Scientist: A phenylalanine sits on a strand in this site, alongside the target's long C-terminal helix. The target is a PemK/MazF family toxin from a type II toxin-antitoxin system in Bacillaceae, and the design is an 82-residue minibinder.

Target: MTKHTISSDYKLELGKVYTAFVVFGTNHTEGKRRPVIIFQNQENNKITAFQVSSKIDTPFNKKFGYKIKDWEETGLKKPSVANLHPKDLLELEASDLKVIVGELTDRDKVGLLEKYITVQKKIQRENEFER

Starting binder: MTLREIVDELEGPTEDSGNLHFVLDDGTEIDFTYTLKGDTVTSTLTVTSEDDDVYDDATVPALVQLFASVVRRNLLALRRAQ

Predicted complex (target, then binder):
């Protein structure tokens, strides 16, 4: 049994949505601007964020993604899914965030965190099996 | 309880400070304290769990931020309605 205790002045950016330049591909010199959802602002000047995609119906995104319910209110232009798989979690600097899109509604923040916890449990079971 | 149910409970408080205890469906215990001063909530979240790889130094800060955000919005809305 483990205790985690966190004290906070609430100023964190959880659920804020920006466009960011995201590097991809085999050579890592190319990228695209994509919506990202801020997860944490870490002490080492790094920001963690989830990538957003409009590919809501892929098997991967159904398994590891959170389908955003209030995407239009948040400022996204299409139905969208947040990719919550830890292998795809972005580490960004503040300068990588380009344009603010908006912020997730409270119900989407709840849903995102519920799915994130489910994904974390799923990944841990897979890691124990695949050693 | 689910996180949704906890958030619904956090919409109930009317006082500027509180201490709330929740138990998640997976047995995880949550102690949440908050104090509203002006427009700012200061809060403490303590998570007691068998799954410390799930409730880790990434997840617990996200939970406290969500809870603080909900309480802040509701208390400030109450204060403006008065």

How do they meet?

Colleague: Every complex here is a model, and every binding outcome a prediction drawn from it. That phenylalanine is the target's F39, covered by the binder's second helix. Both binder helices lean on the target's C-terminal helix, while the binder's third strand pairs with the target's N-terminal strand.

Scientist: What does V64→A do in the second helix?

Colleague: Predicted binding is essentially unchanged. Valine rests against target I6 and S8, whereas the shorter alanine only grazes I6. Binder L3 picks up target V110 while a few other contacts lapse. The starting design remains the parent sequence.

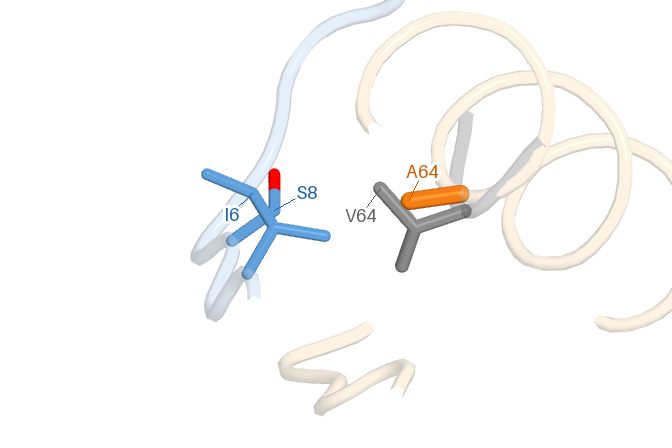
V64→A near target I6 and S8, with the old side chain gray, the new one orange and target residues blue. Here and below, any dashes link polar atoms that lie close in one sampled model; the text follows the consensus of the predictions, so the two can differ.

Scientist: And Q65→R, next door?

Colleague: It is predicted to weaken binding. Glutamine lies against target L12, while arginine hydrogen-bonds to the backbone of target N41. Binder S43 and T44 lose their bonds to the target's strand, which may cost more than the new bond supplies.

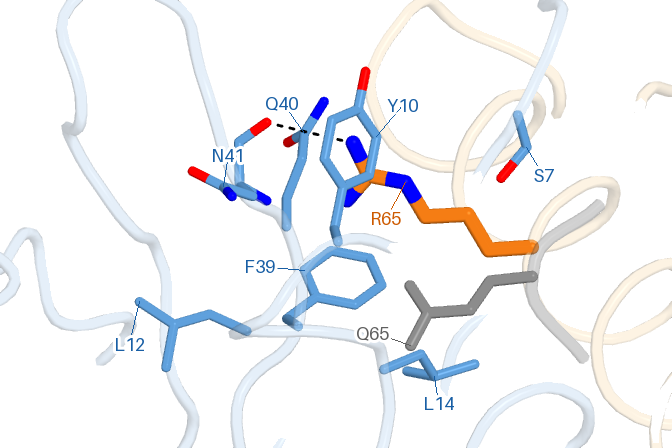
Q65→R with surrounding target residues, including L12, L14 and N41.

Scientist: What about D57→S, in the loop before that helix?

Colleague: That design is a poorer predicted binder. D57 makes a backbone hydrogen bond to target Q40, which serine hardly reaches. Aspartate may help hold the loop in shape for that bond.

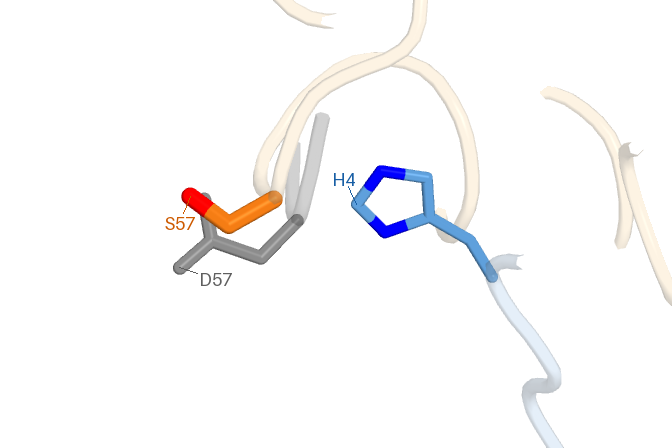
D57→S beside target H4.

Scientist: How does Q65→M fare?

Colleague: It is a predicted loss. Methionine keeps target L12 and adds L14 and Q40, but binder D57 loses its bond to Q40. Both replacements for glutamine make new contacts while disturbing hydrogen bonds elsewhere, so glutamine perhaps fits its surroundings better.

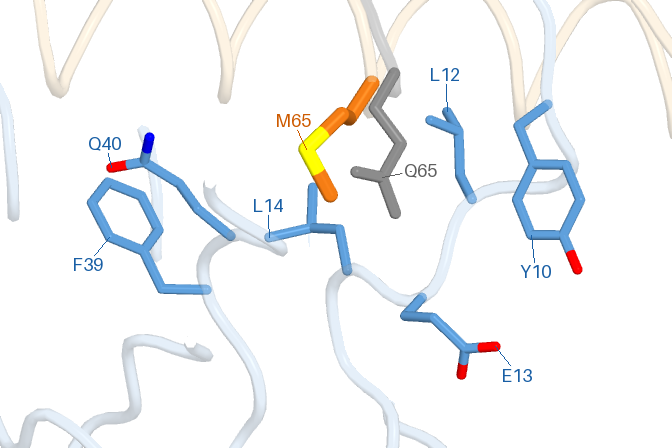
Q65→M among target residues including L12, L14 and Q40.

Scientist: And E50→M, in the loop after the third strand?

Colleague: It is predicted to diminish binding. Glutamate only brushes target M1, and methionine finds no lasting partner. Binder T48 loses target K3, and binder D52 its bond to target T2. An exposed loop may prefer a charged side chain to a greasy one.

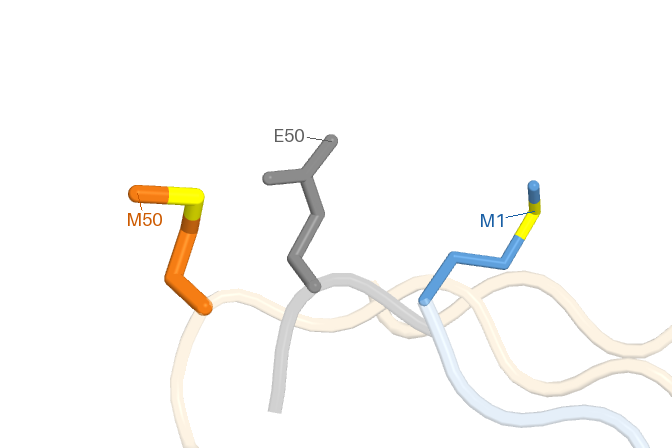
E50→M near target M1.

Scientist: What does V41→L do on the strand itself?

Colleague: The prediction hardly moves. Valine skims target S8, D9 and Y10, and leucine skims only S8, so the extra carbon finds little to grip. The parent sequence stands.

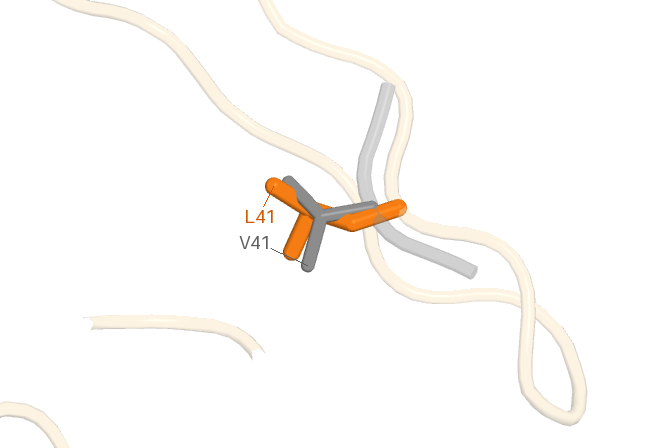
V41→L, with no target residue near enough to draw.

Scientist: What about L3→N, in the first helix?

Colleague: That is a large predicted loss. Leucine sits against target L113 and E114, and with asparagine the binder has no reliable modeled placement. A polar amide probably suits this largely hydrophobic helix face badly, though there are no new contacts to confirm that.

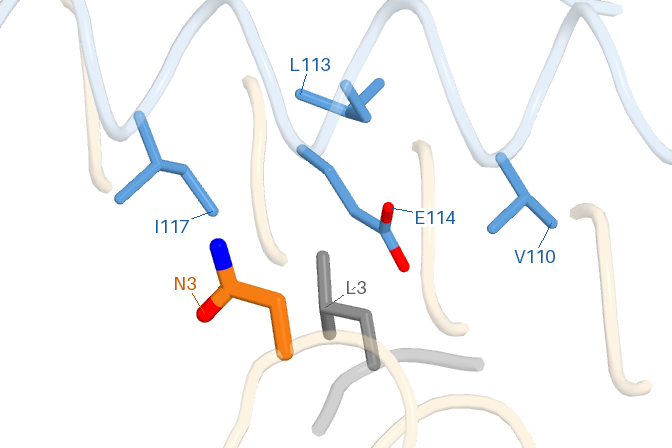
L3→N with target V110, L113, E114 and I117.

Scientist: And S43→E, on the third strand?

Colleague: It is level by the score. Serine pairs with target S8 backbone to backbone, while glutamate lies against S8 and still hydrogen-bonds to it. Binder Q65 gains a bond to the backbone of target L14, and binder T44 loses one to target S7. It looks like an even exchange, and it isn't kept.

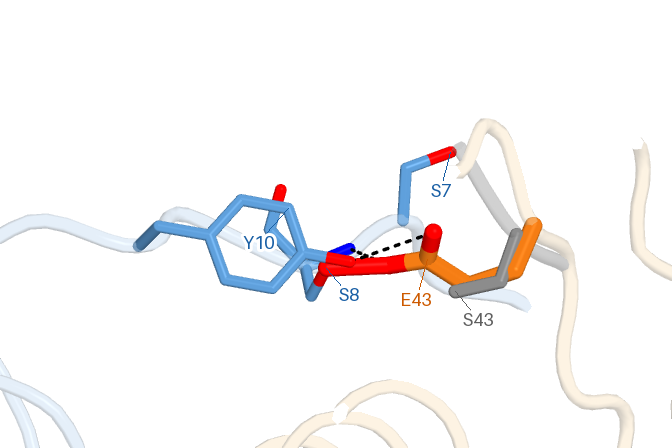
S43→E beside target S7, S8 and Y10.

Scientist: How does A58→S do, at the start of the second helix?

Colleague: Predicted binding holds about steady. Like alanine, serine rests on target F39 and makes a backbone hydrogen bond to Q40. Binder D52 and D57 each lose a bond, but the added hydroxyl seems tolerated. Alanine stays.

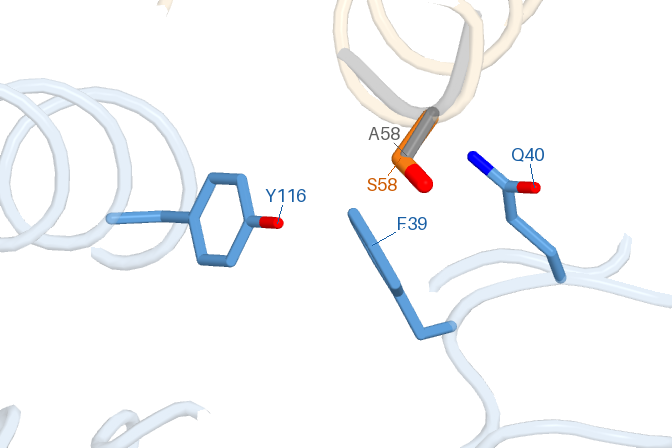
A58→S with target F39, Q40 and Y116.

Scientist: What about S43→T?

Colleague: Neither a predicted gain nor a loss. Threonine suits strands and keeps the backbone pairing with target S8. With glutamate also tolerated, this side chain appears to matter little.

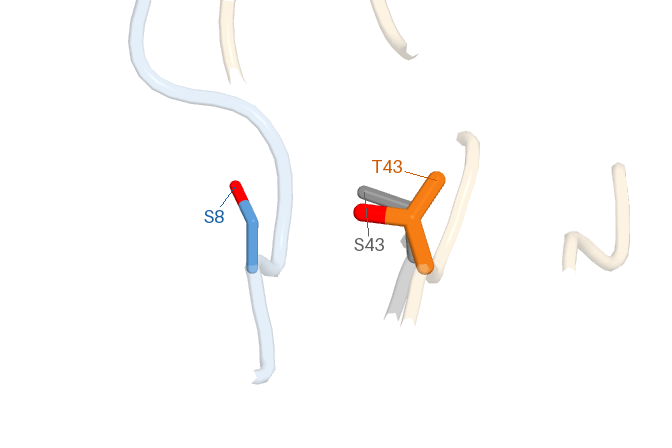
S43→T beside target S8.

Scientist: And L45→T, further along?

Colleague: That design is a comparable predicted binder. Both residues pair with target I6 through the backbone, which needs no particular side chain. The parent sequence is unchanged.

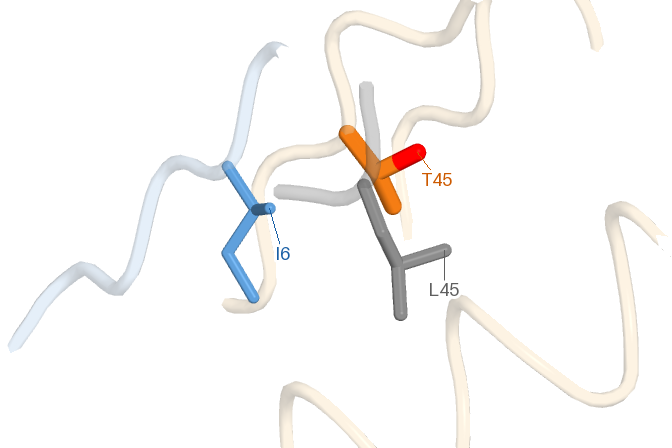
L45→T beside target I6.

Scientist: What does V47→K do?

Colleague: It leaves predicted binding much the same. Valine's backbone pairing with target H4 disappears, and lysine only grazes target T2. Binder L3 gains target V110, but several other contacts go, so the contacts don't readily explain the tie. Valine stays.

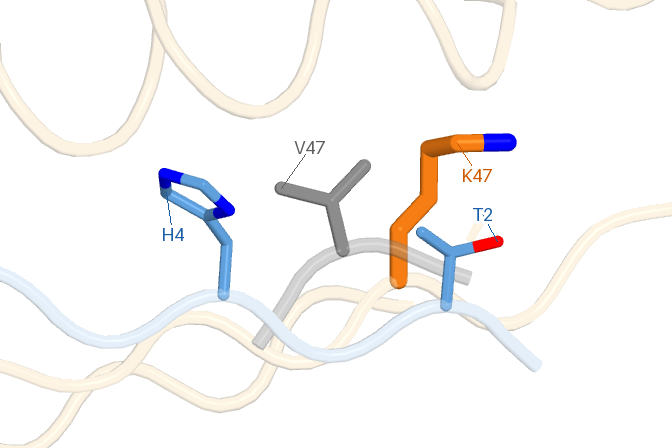
V47→K near target T2 and H4.

Scientist: And S49→K, just past the strand?

Colleague: It is predicted to strengthen binding, and this design becomes the parent sequence. Lysine itself offers no explanation: it gives up serine's backbone pairing with target T2 and sits near the like-charged target K121. The benefit may come from the loop resettling, since binder D51 now bonds to the backbone of target M1 and binder D56 to target Y116. Binder L3 also gains target V110, although binder R4 and D52 lose hydrogen bonds.

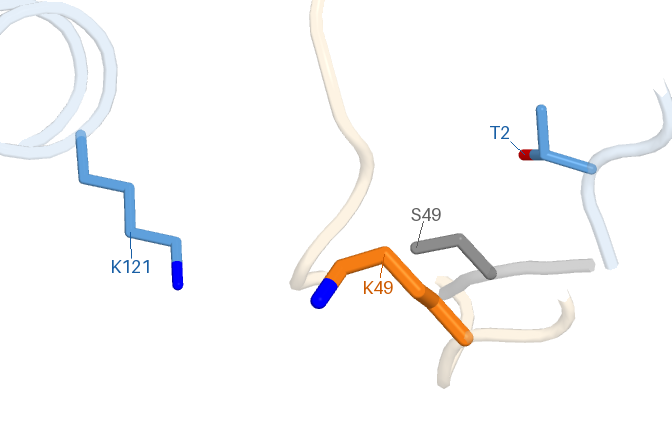
S49→K with target T2 and K121.

Scientist: On that parent sequence, what about D51→N?

Colleague: There is no real predicted change. Aspartate's bond to target M1 goes, and asparagine makes no persistent contact. That bond therefore seems dispensable, and an unlikely sole cause of the lysine design's advantage. Aspartate stays.

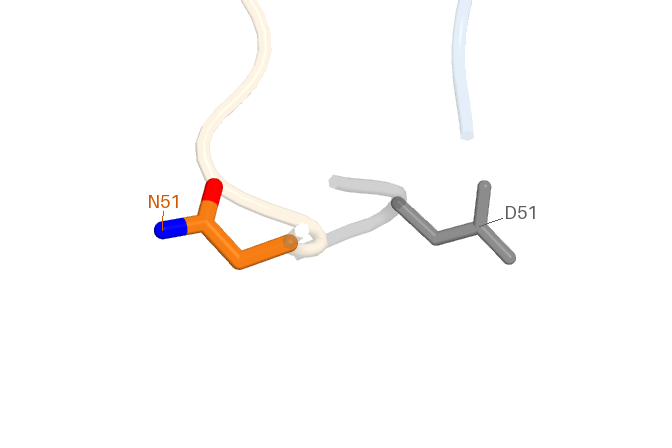
D51→N with the old binder laid onto the new pose and no target residue near enough to draw.

Scientist: And V64→A, with K49 present?

Colleague: Now it is predicted to boost binding, and it joins the parent sequence. Valine touches target I6, but alanine touches H4, because the pose shifts and the strand pairing slides by two residues. Binder V41 pairs with target S8, binder S43 pairs with I6, and binder T44 rests on K3. Contacts with target M1 from binder T48 and D51 are lost, as is binder Q65's with L12. The smaller side chain may make room for this arrangement, but it brings a predicted gain only in the design carrying K49.

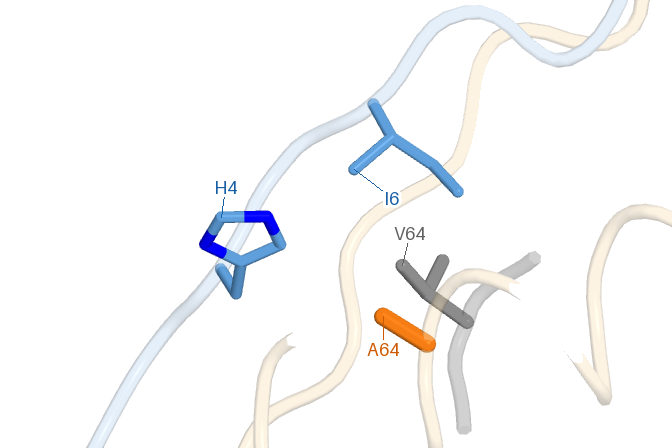
V64→A with target H4 and I6.

Scientist: How does A58→G fare?

Colleague: It is far inferior by the score. Alanine lies against target F39 and Q40, while glycine has just a backbone bond to Q40. The pose shifts, and the strands slip back to their earlier pairing. Serine is tolerated here in the starting design, so a small side chain on F39 seems to be what counts. Glycine's flexibility may also loosen the helix.

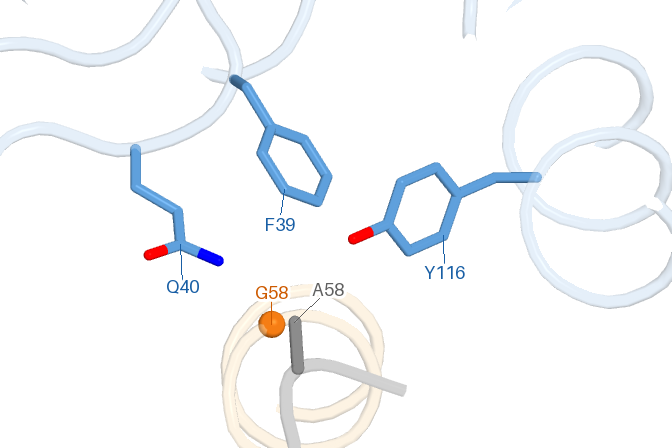
A58→G with target F39, Q40 and Y116.

Scientist: What about L3→I?

Colleague: It is predicted to weaken binding sharply. Leucine rests on target V110, whereas isoleucine meets E114 in a shifted pose. Binder R73 gains a salt bridge to target E103, but binder V41 and S43 lose their strand pairing. Isoleucine is just as hydrophobic but branches nearer the backbone. Taken with asparagine, this suggests that the position needs leucine's shape as well as its greasiness.

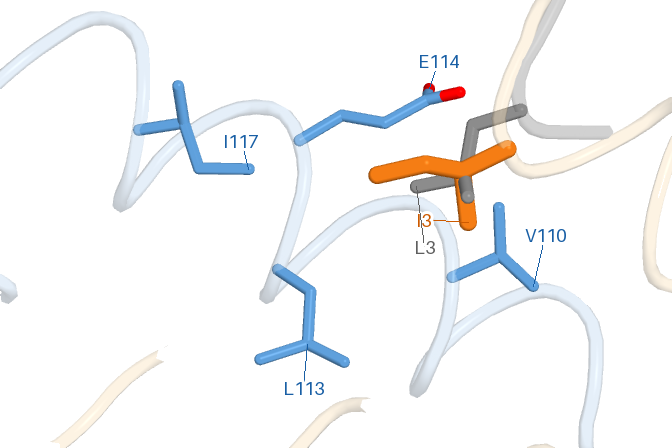
L3→I with target V110, L113, E114 and I117.

Scientist: Which design comes out best overall?

Colleague: The one with S49→K + V64→A. It is a far better predicted binder than the start, and its modeled interface is confident.

Final binder: MTLREIVDELEGPTEDSGNLHFVLDDGTEIDFTYTLKGDTVTSTLTVTKEDDDVYDDATVPALAQLFASVVRRNLLALRRAQ

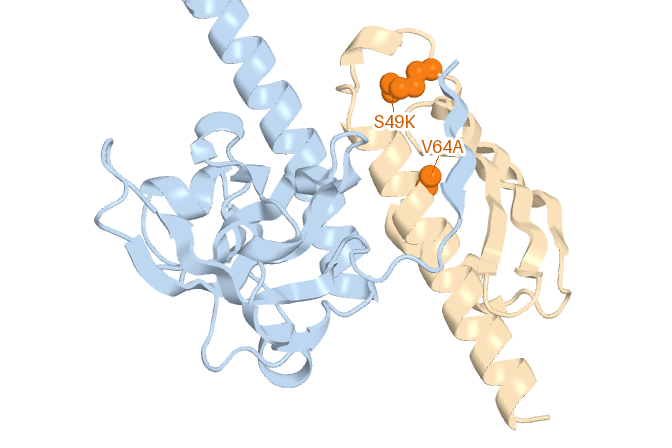
The final complex, with the target pale blue, the binder pale orange and the side chains changed from the start as orange spheres.

Scientist: So what does this target want from a binder?

Colleague: The predictions favor a partner strand for its N-terminus, with binder V41, S43, L45 and V47 pairing with target S8, I6, H4 and T2. These are backbone bonds, and the substitutions at those positions in the starting design are all tolerated. The favored pairing comes with a small alanine at binder position 64, together with lysine at 49.

They also favor hydrophobic cover for the target's C-terminal helix: binder L3 and V7 on V110, L66 on L113, and Y55 and T59 on I117. Target F39 takes the small binder residues A58 and A62. Around these, binder D56 hydrogen-bonds to target Y116 and binder R73 forms a salt bridge with target D106. Of the residues covering that helix, only L3 is probed by substitution.

In the binder, the predictions favor keeping L3, E50, D57 and Q65. They count most heavily against asparagine or isoleucine at 3 and glycine at 58, and also against methionine at 50, serine at 57, and arginine or methionine at 65.